# Computed Effects of Single-Residue Edits in a Minibinder to Selenoprotein W-Related Protein

The target is Selenoprotein W-related protein from *Undibacterium*.

Target sequence: MISNINIGGSAITAESVAHAHAVTITYCRPCGFAASAINTAAALRMQLGLDADLISSKSGKFEVSVNGRAVAKKSGYGFPEEWQIVDAVAAALEIA

Starting design, a minibinder: PFDFSRKLSGKEVYEITRIVLLINGGDERIIREVLRKLRRQGNEEAARRFEIRVRIFLRNRAQ

The predicted pose of the binder on its target:
């Protein structure tokens, strides 16, 4: 496991990993959104190395939250693309 | 297909990150070379986004 790496003068240490963040994907299982939720979780794992919590509901939602704040969600026009979801989660994690 | 001589989109940064972290195993030499090329070509926003992605990934994987 790489615990320290220099990237353009930046270092990542064990102390910086002490601030765990909660990422959740809330999705409507009866609506058939489970595949989208699973694919989103896989993208977050692959791109950001995190394990999102999958929370099923009946509410018609598809929503990704970071520390309780929604950063991406399905609208009347469709699902956000995976790259957009990852971008939004990464931006939220940078600020936190 | 990445042309570093032009401004890269958020989708293109996503694809570069996938190649480096998932396909190439997060090799430090490749990470440094991608950052160097982006910055040399004036692609500072893409370089910043890529660096943030890599930093978050490595932080989480170390846990």
């Amino acid at each position: 496991m790489i615990s320290n790496i220099n990237i353009g003068g930046s270092a990542i240490t064990a102390e910086s990993v002490a601030h765990a963040h909660a990422v959740t994907i809330t999705y409507c299982r009866p609506c058939g959104f489970a595949a989208s939720a699973i694919n989103t979780a896989a993208a977050l794992r692959m791109q950001l190395g995190l394990d999102a919590d999958l929370i099923s509901s009946k509410s018609g939602k598809f929503e990704v939250s970071v520390n309780g704040r929604a950063v991406a969600k399905k609208s009347g026009y469709g699902f956000p693309e995976e790259w957009q979801i990852v971008d939004a989660v990464a931006a939220a994690l940078e600020i936190a | 297909p990445f042309d570093f001589s032009r401004k890269l989109s958020g989708k293109e940064v996503y694809e570069i990150t996938r190649i480096v972290l998932l396909i190439n195993g997060g090799d430090e030499r490749i990470i440094r070379e991608v950052l160097r090329k982006l910055r040399r070509q004036g692609n500072e926003e893409a370089a910043r986004r890529f660096e943030i992605r890599v930093r978050i990934f490595l932080r989480n994987r170390a846990q």

Both the structures and the outcomes below are computational predictions, scored at the binding interface, and none was measured.

## Arg32 to His

The first edit replaced Arg32, in the binder's second helix, with His. The mutant was computed to be neutral, level with the starting design, which remained the best design so far. Neither side chain had a steady contact with the target in the models. The edit changed charge and size at a position that probably lies outside the working interface, which would explain the flat result.

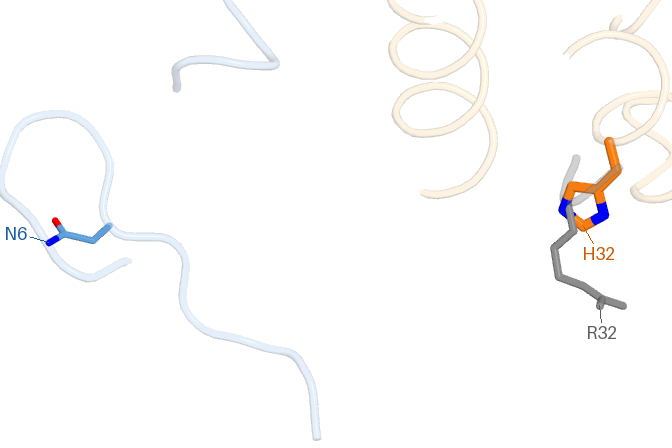
Arg32 to His, with the old side chain in gray, the new one in orange and target residue Asn6 in blue. Only one of the repeated predictions is pictured each time, with dashes for its possible hydrogen bonds; only those that persist from model to model count as bonds in the text.

## Lys11 to Arg

Lys11 sits in the binder's first helix, and this edit made it Arg. By the score the mutant was neither superior nor inferior, so Lys11 was kept. Lys11 lay against the target's Trp83. Arg11 kept that contact and added a predicted salt bridge with the target's Glu81. Both residues are positively charged, and the extra bridge apparently brought little net gain.

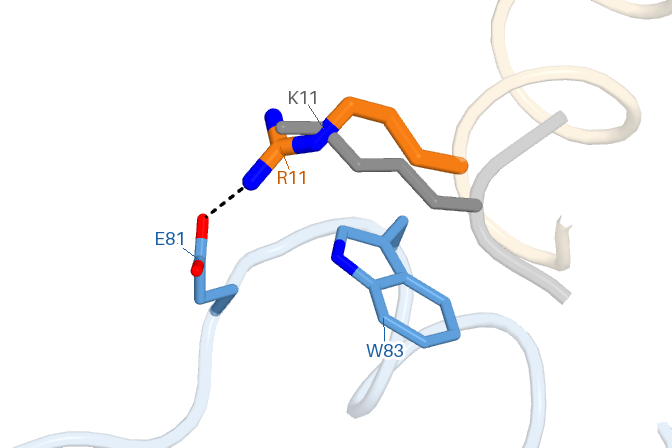
Lys11 to Arg, shown with target residues Glu81 and Trp83.

## Arg53 to Trp

This edit put Trp in place of Arg53 in the third helix. It was computed to be highly favorable, and the mutant became the best design so far. Arg53 had rested on the target's Val86 and formed a salt bridge with Asp87. Trp53 gave up that bridge and instead packed against Leu48 and Asp87. Elsewhere, the binder's Arg49, already bridged to Asp87, now packed on it too, and Arg55 gained a salt bridge with Glu94, while Thr17 lost its contact with Gln47. A likely reason for the gain is that a large aromatic side chain buries more surface here than Arg did.

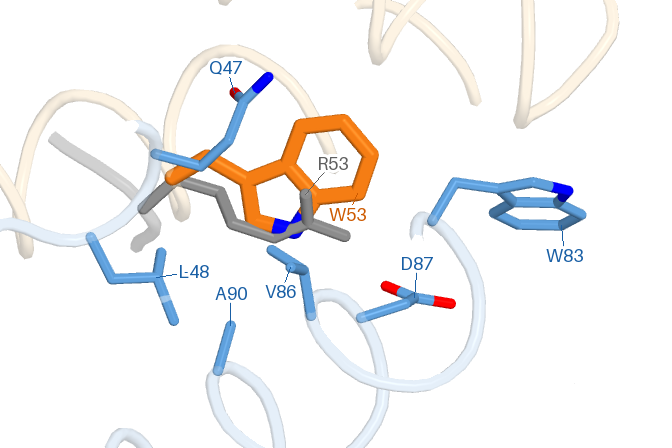
Arg53 to Trp, shown with target residues Gln47, Leu48, Trp83, Val86, Asp87 and Ala90.

## Arg32 to Gln

Position 32 was edited again, this time to Gln, in the design carrying Trp53. The score could not separate this mutant from the best design so far, which stayed as it was. As with His, the new side chain found no steady contact with the target. Removing the positive charge made no visible difference, in keeping with a position that takes little part in predicted binding.

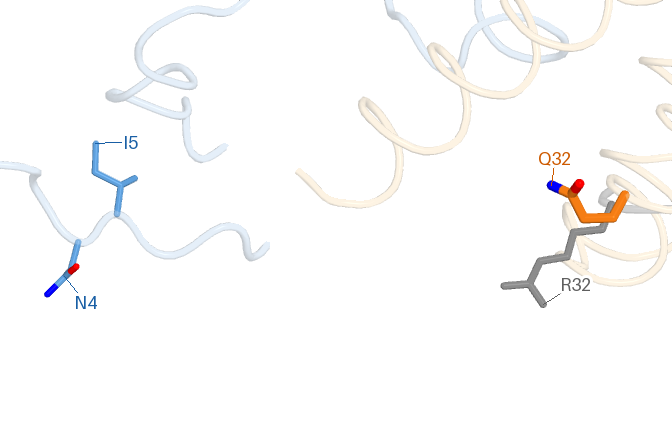
Arg32 to Gln, shown with target residues Asn4 and Ile5.

## Phe57 to Leu

In the third helix, Phe57 was shortened to Leu. The mutant was inferior by a wide margin, and Phe57 was retained. Phe57 had packed against four consecutive target residues, Met46, Gln47, Leu48 and Gly49. With Leu57 the model gave no reliable placement of the binder, so no new contacts can be read from it. Leu is also hydrophobic, but it is smaller and lacks the aromatic ring, and it presumably could not fill the same space.

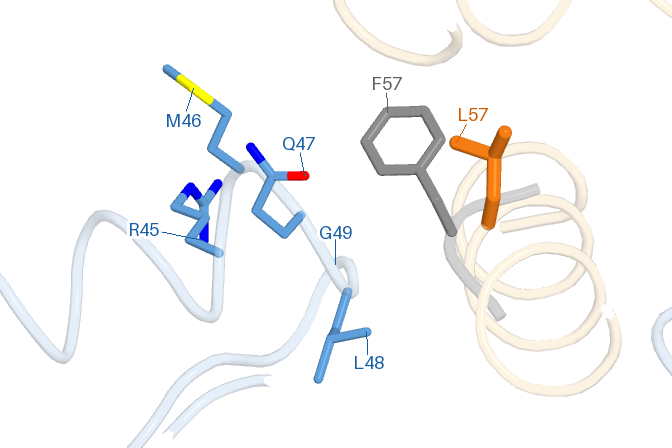
Phe57 to Leu, shown with target residues Arg45, Met46, Gln47, Leu48 and Gly49.

## Asn60 to Ser

Asn60, also in the third helix, became Ser. This was computed to be unfavorable, and Asn60 stayed. The Asn side chain hydrogen-bonded to the backbone of the target's Leu48 and rested on Gly49. Ser60 was modelled making the same two contacts, so the contact list alone does not account for the drop. Ser is smaller, and a less complete fit is one possible reason.

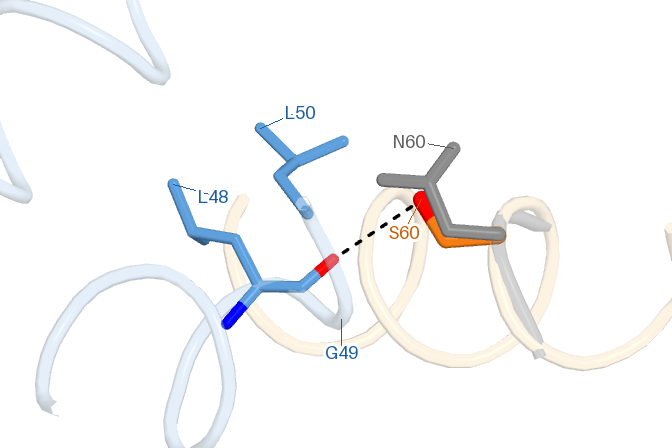
Asn60 to Ser, shown with target residues Leu48, Gly49 and Leu50.

## Leu35 to Thr

Here Leu35, in the second helix, was changed to the more polar Thr. The result was neutral by the score, and the edit was not carried forward. Neither residue held a steady contact with the target, so the lost hydrophobicity probably had no interface to affect.

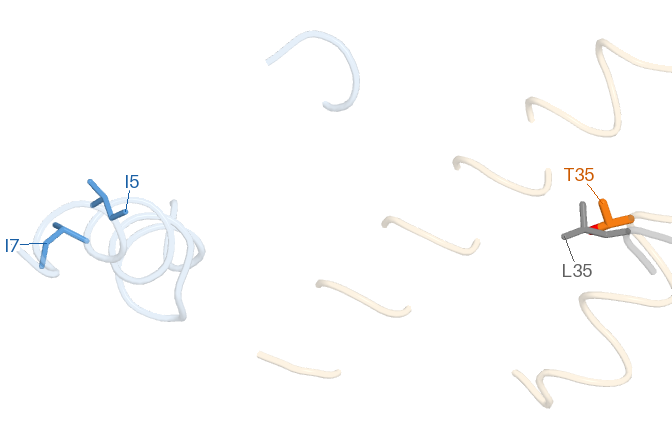
Leu35 to Thr, shown with target residues Ile5 and Ile7.

## Gln63 to Phe

Gln63, in the loop that ends the binder, was replaced by Phe. The mutant was inferior by the score, and Gln63 was kept. Neither side chain made a steady contact with the target. The contacts therefore leave the loss unexplained, though they do show that the added aromatic ring found no stable partner there.

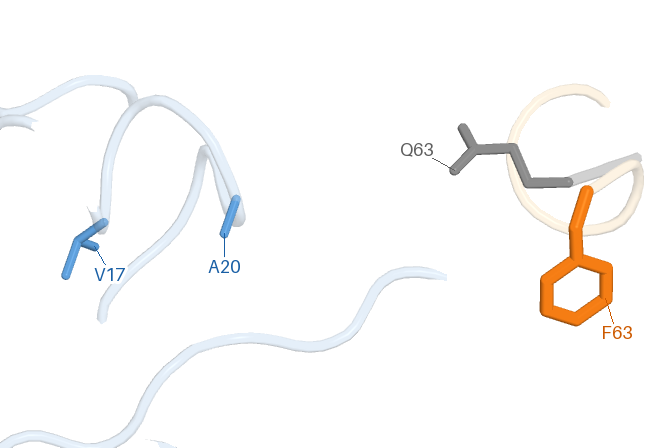
Gln63 to Phe, shown with target residues Val17 and Ala20.

## Asn60 to Arg

A second edit at position 60 brought in Arg. It was computed to be highly unfavorable, and Asn60 again remained. Arg60 packed on the target's Leu48 and Gly49 but lost the hydrogen bond to the Leu48 backbone. The whole binder shifted in the model, and Phe57 lost its contacts with Gln47 and Gly49. The longer, charged side chain was probably too bulky for this spot.

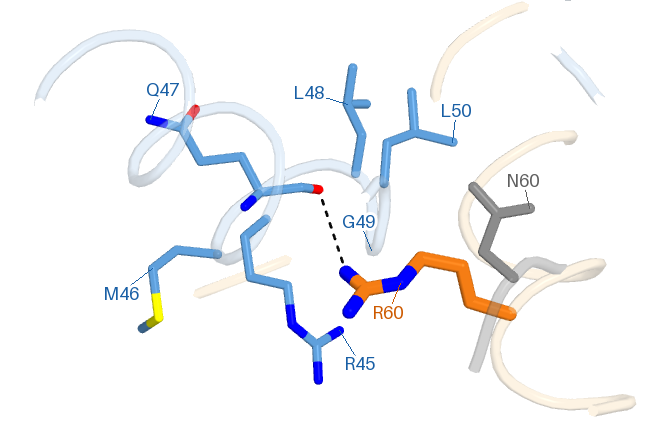
Asn60 to Arg, shown with target residues Arg45, Met46, Gln47, Leu48, Gly49 and Leu50.

## Leu21 to Thr

Leu21, in the first helix, was changed to Thr. By the score this mutant was far inferior to the best design so far, which was left unchanged. Leu21 had only a marginal contact with the target's Gln47. Thr21 gained a side-chain hydrogen bond to the backbone of Met46, and Arg18 came to rest on Met46, but Phe57 lost its contact with Gly49. The new contacts evidently did not compensate. Loss of hydrophobic bulk may be part of the cause, although the contacts do not settle it.

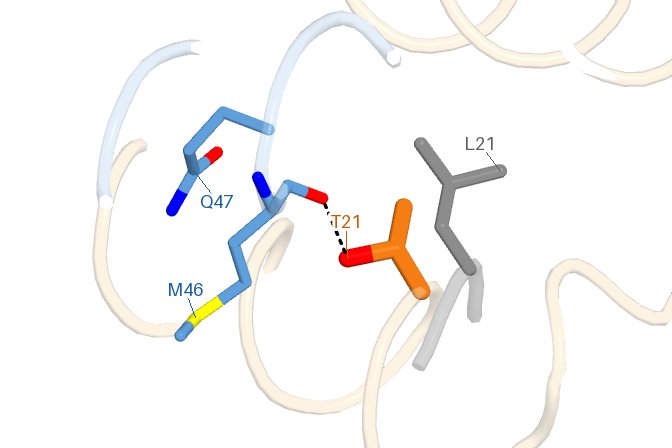
Leu21 to Thr, shown with target residues Met46 and Gln47.

## Leu22 to His

The neighboring residue in the first helix, Leu22, was replaced by His. The edit was computed to be favorable, and the mutant, carrying both Trp53 and His22, became the best design so far. Leu22 had packed on the target's Met46. His22 kept that contact and added a side-chain hydrogen bond to the Met46 backbone. Arg18 also packed on Met46, and Trp53 reached Val86. The gain plausibly reflects a side chain that can both pack and hydrogen-bond, where Leu could only pack.

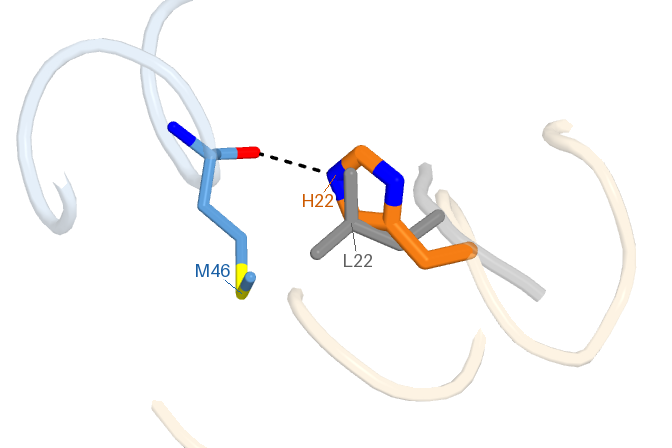
Leu22 to His, shown with target residue Met46.

## Arg59 to His

In the third helix, Arg59 was changed to His. The mutant scored level with the best design so far, and Arg59 was kept. Arg59 had made only slight contact with the target's Glu94, and His59 made no steady one. The salt bridge between the binder's Arg55 and Glu94 also disappeared. Since the score barely moved, these charged contacts seem to contribute little to predicted binding.

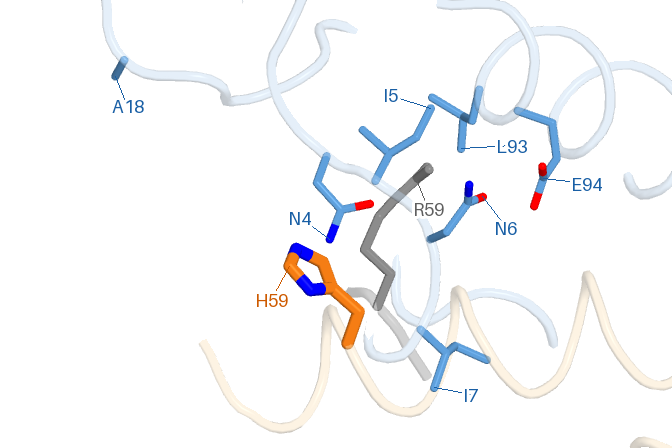
Arg59 to His, shown with target residues Asn4, Ile5, Asn6, Ile7, Ala18, Leu93 and Glu94.

## Gly10 to Pro

Gly10, in the first helix, became Pro. This edit was computed to be neither favorable nor unfavorable, and it was not adopted. Gly10 had touched the target's Trp83 only lightly, whereas Pro10 packed on it more fully. The added contact, from a small side chain, was apparently too modest to register.

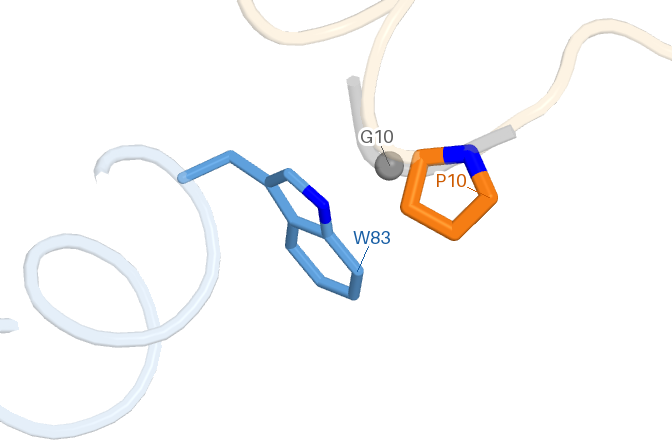
Gly10 to Pro, shown with target residue Trp83.

## Glu51 to Lys

At position 51 in the third helix, Glu was exchanged for Lys, reversing the charge. The score stayed about where it was, and Glu51 was retained. Neither side chain had a steady contact with the target. Trp53 lost its contact with Val86 at no evident cost. Charge at position 51 therefore appears to matter little.

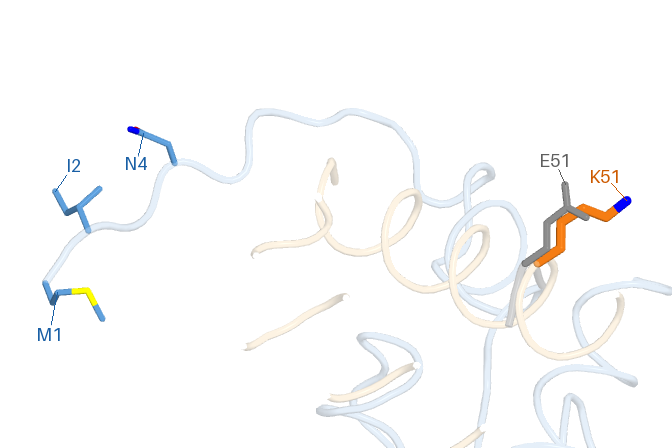
Glu51 to Lys, shown with target residues Met1, Ile2 and Asn4.

## Glu51 to Pro

The same position was then given Pro. This mutant was inferior by a very large margin, and Glu51 stayed in place. Glu51 had no steady target contact to lose, and the model with Pro51 had no dependable pose. Pro disrupts the regular hydrogen bonding of a helix, so the likely damage was to the third helix, which carries much of the interface.

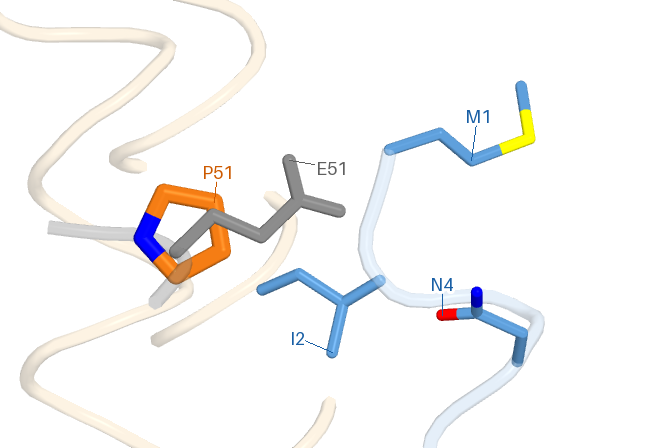
Glu51 to Pro, with the mutant laid onto the earlier design's pose and target residues Met1, Ile2 and Asn4 shown.

## Ala46 to Gly

Ala46, in the third helix, was reduced to Gly. The mutant was superior by the score and became the best design so far. Neither residue touched the target steadily. Elsewhere, Arg49 gained packing on Trp83 and Ile52 gained packing on Ala90, while Trp53 lost its contact with Val86. A small adjustment of the helix could underlie these changes, but the contacts do not establish why the edit helped.

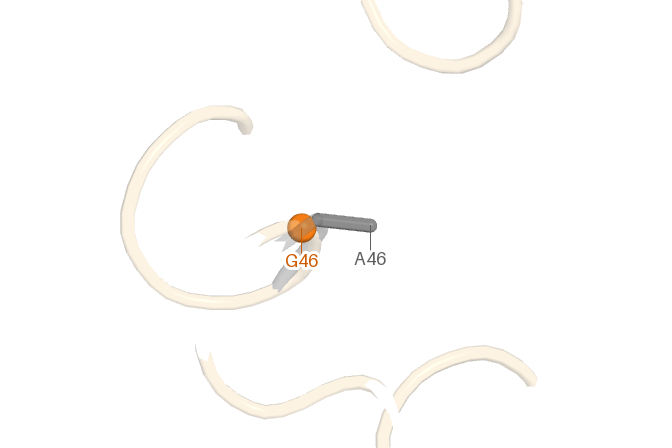
Ala46 to Gly, with the old binder laid onto the new pose; no target residue lies close enough to be drawn.

## Final design

The overall best design carries Trp53, His22 and Gly46, and was computed to be far superior to the starting design.

Final design sequence: PFDFSRKLSGKEVYEITRIVLHINGGDERIIREVLRKLRRQGNEEGARRFEIWVRIFLRNRAQ

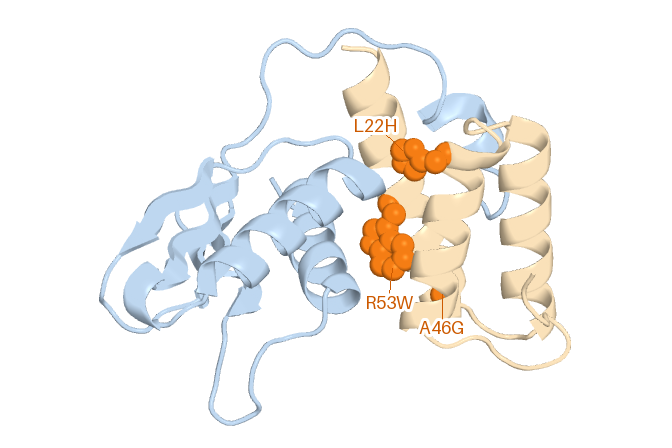
The whole final complex, with the target in pale blue, the binder in pale orange, and the side chains that differ from the start as orange spheres.

## What this target wants from a binder

The predictions favor a binder that lays two helices against the target's stretch from Met46 to Gly49 and its helical surface from Glu82 to Glu94.

In the third helix, position 57 needs a large aromatic residue: Phe packs along Met46 to Gly49, and Leu was far inferior. Position 53 favors Trp over Arg, with packing on Leu48 and Asp87; its contact with Val86 came and went without tracking the score. Position 60 favors Asn, which hydrogen-bonds to the Leu48 backbone. Ser was inferior there and Arg much more so. Ile56 supplies hydrophobic packing on Leu48, Ala90 and Leu93, and Arg49 pairs with Asp87, though neither was tested by an edit.

In the first helix, position 22 favors His, which packs on Met46 and bonds to its backbone. Position 21 favors Leu over Thr. Tyr14, also untested, contacts Gln47, Glu82, Trp83 and Val86. At position 11, Lys and Arg served equally well beside Trp83.

Pro at position 51 is best avoided, as is Phe at position 63. Gly at position 46 was favorable for reasons that remain unclear. Positions 32 and 35 tolerated the edits tried, so the predictions suggest looking for gains at the contacting positions first, while remembering that residues away from the target can still matter.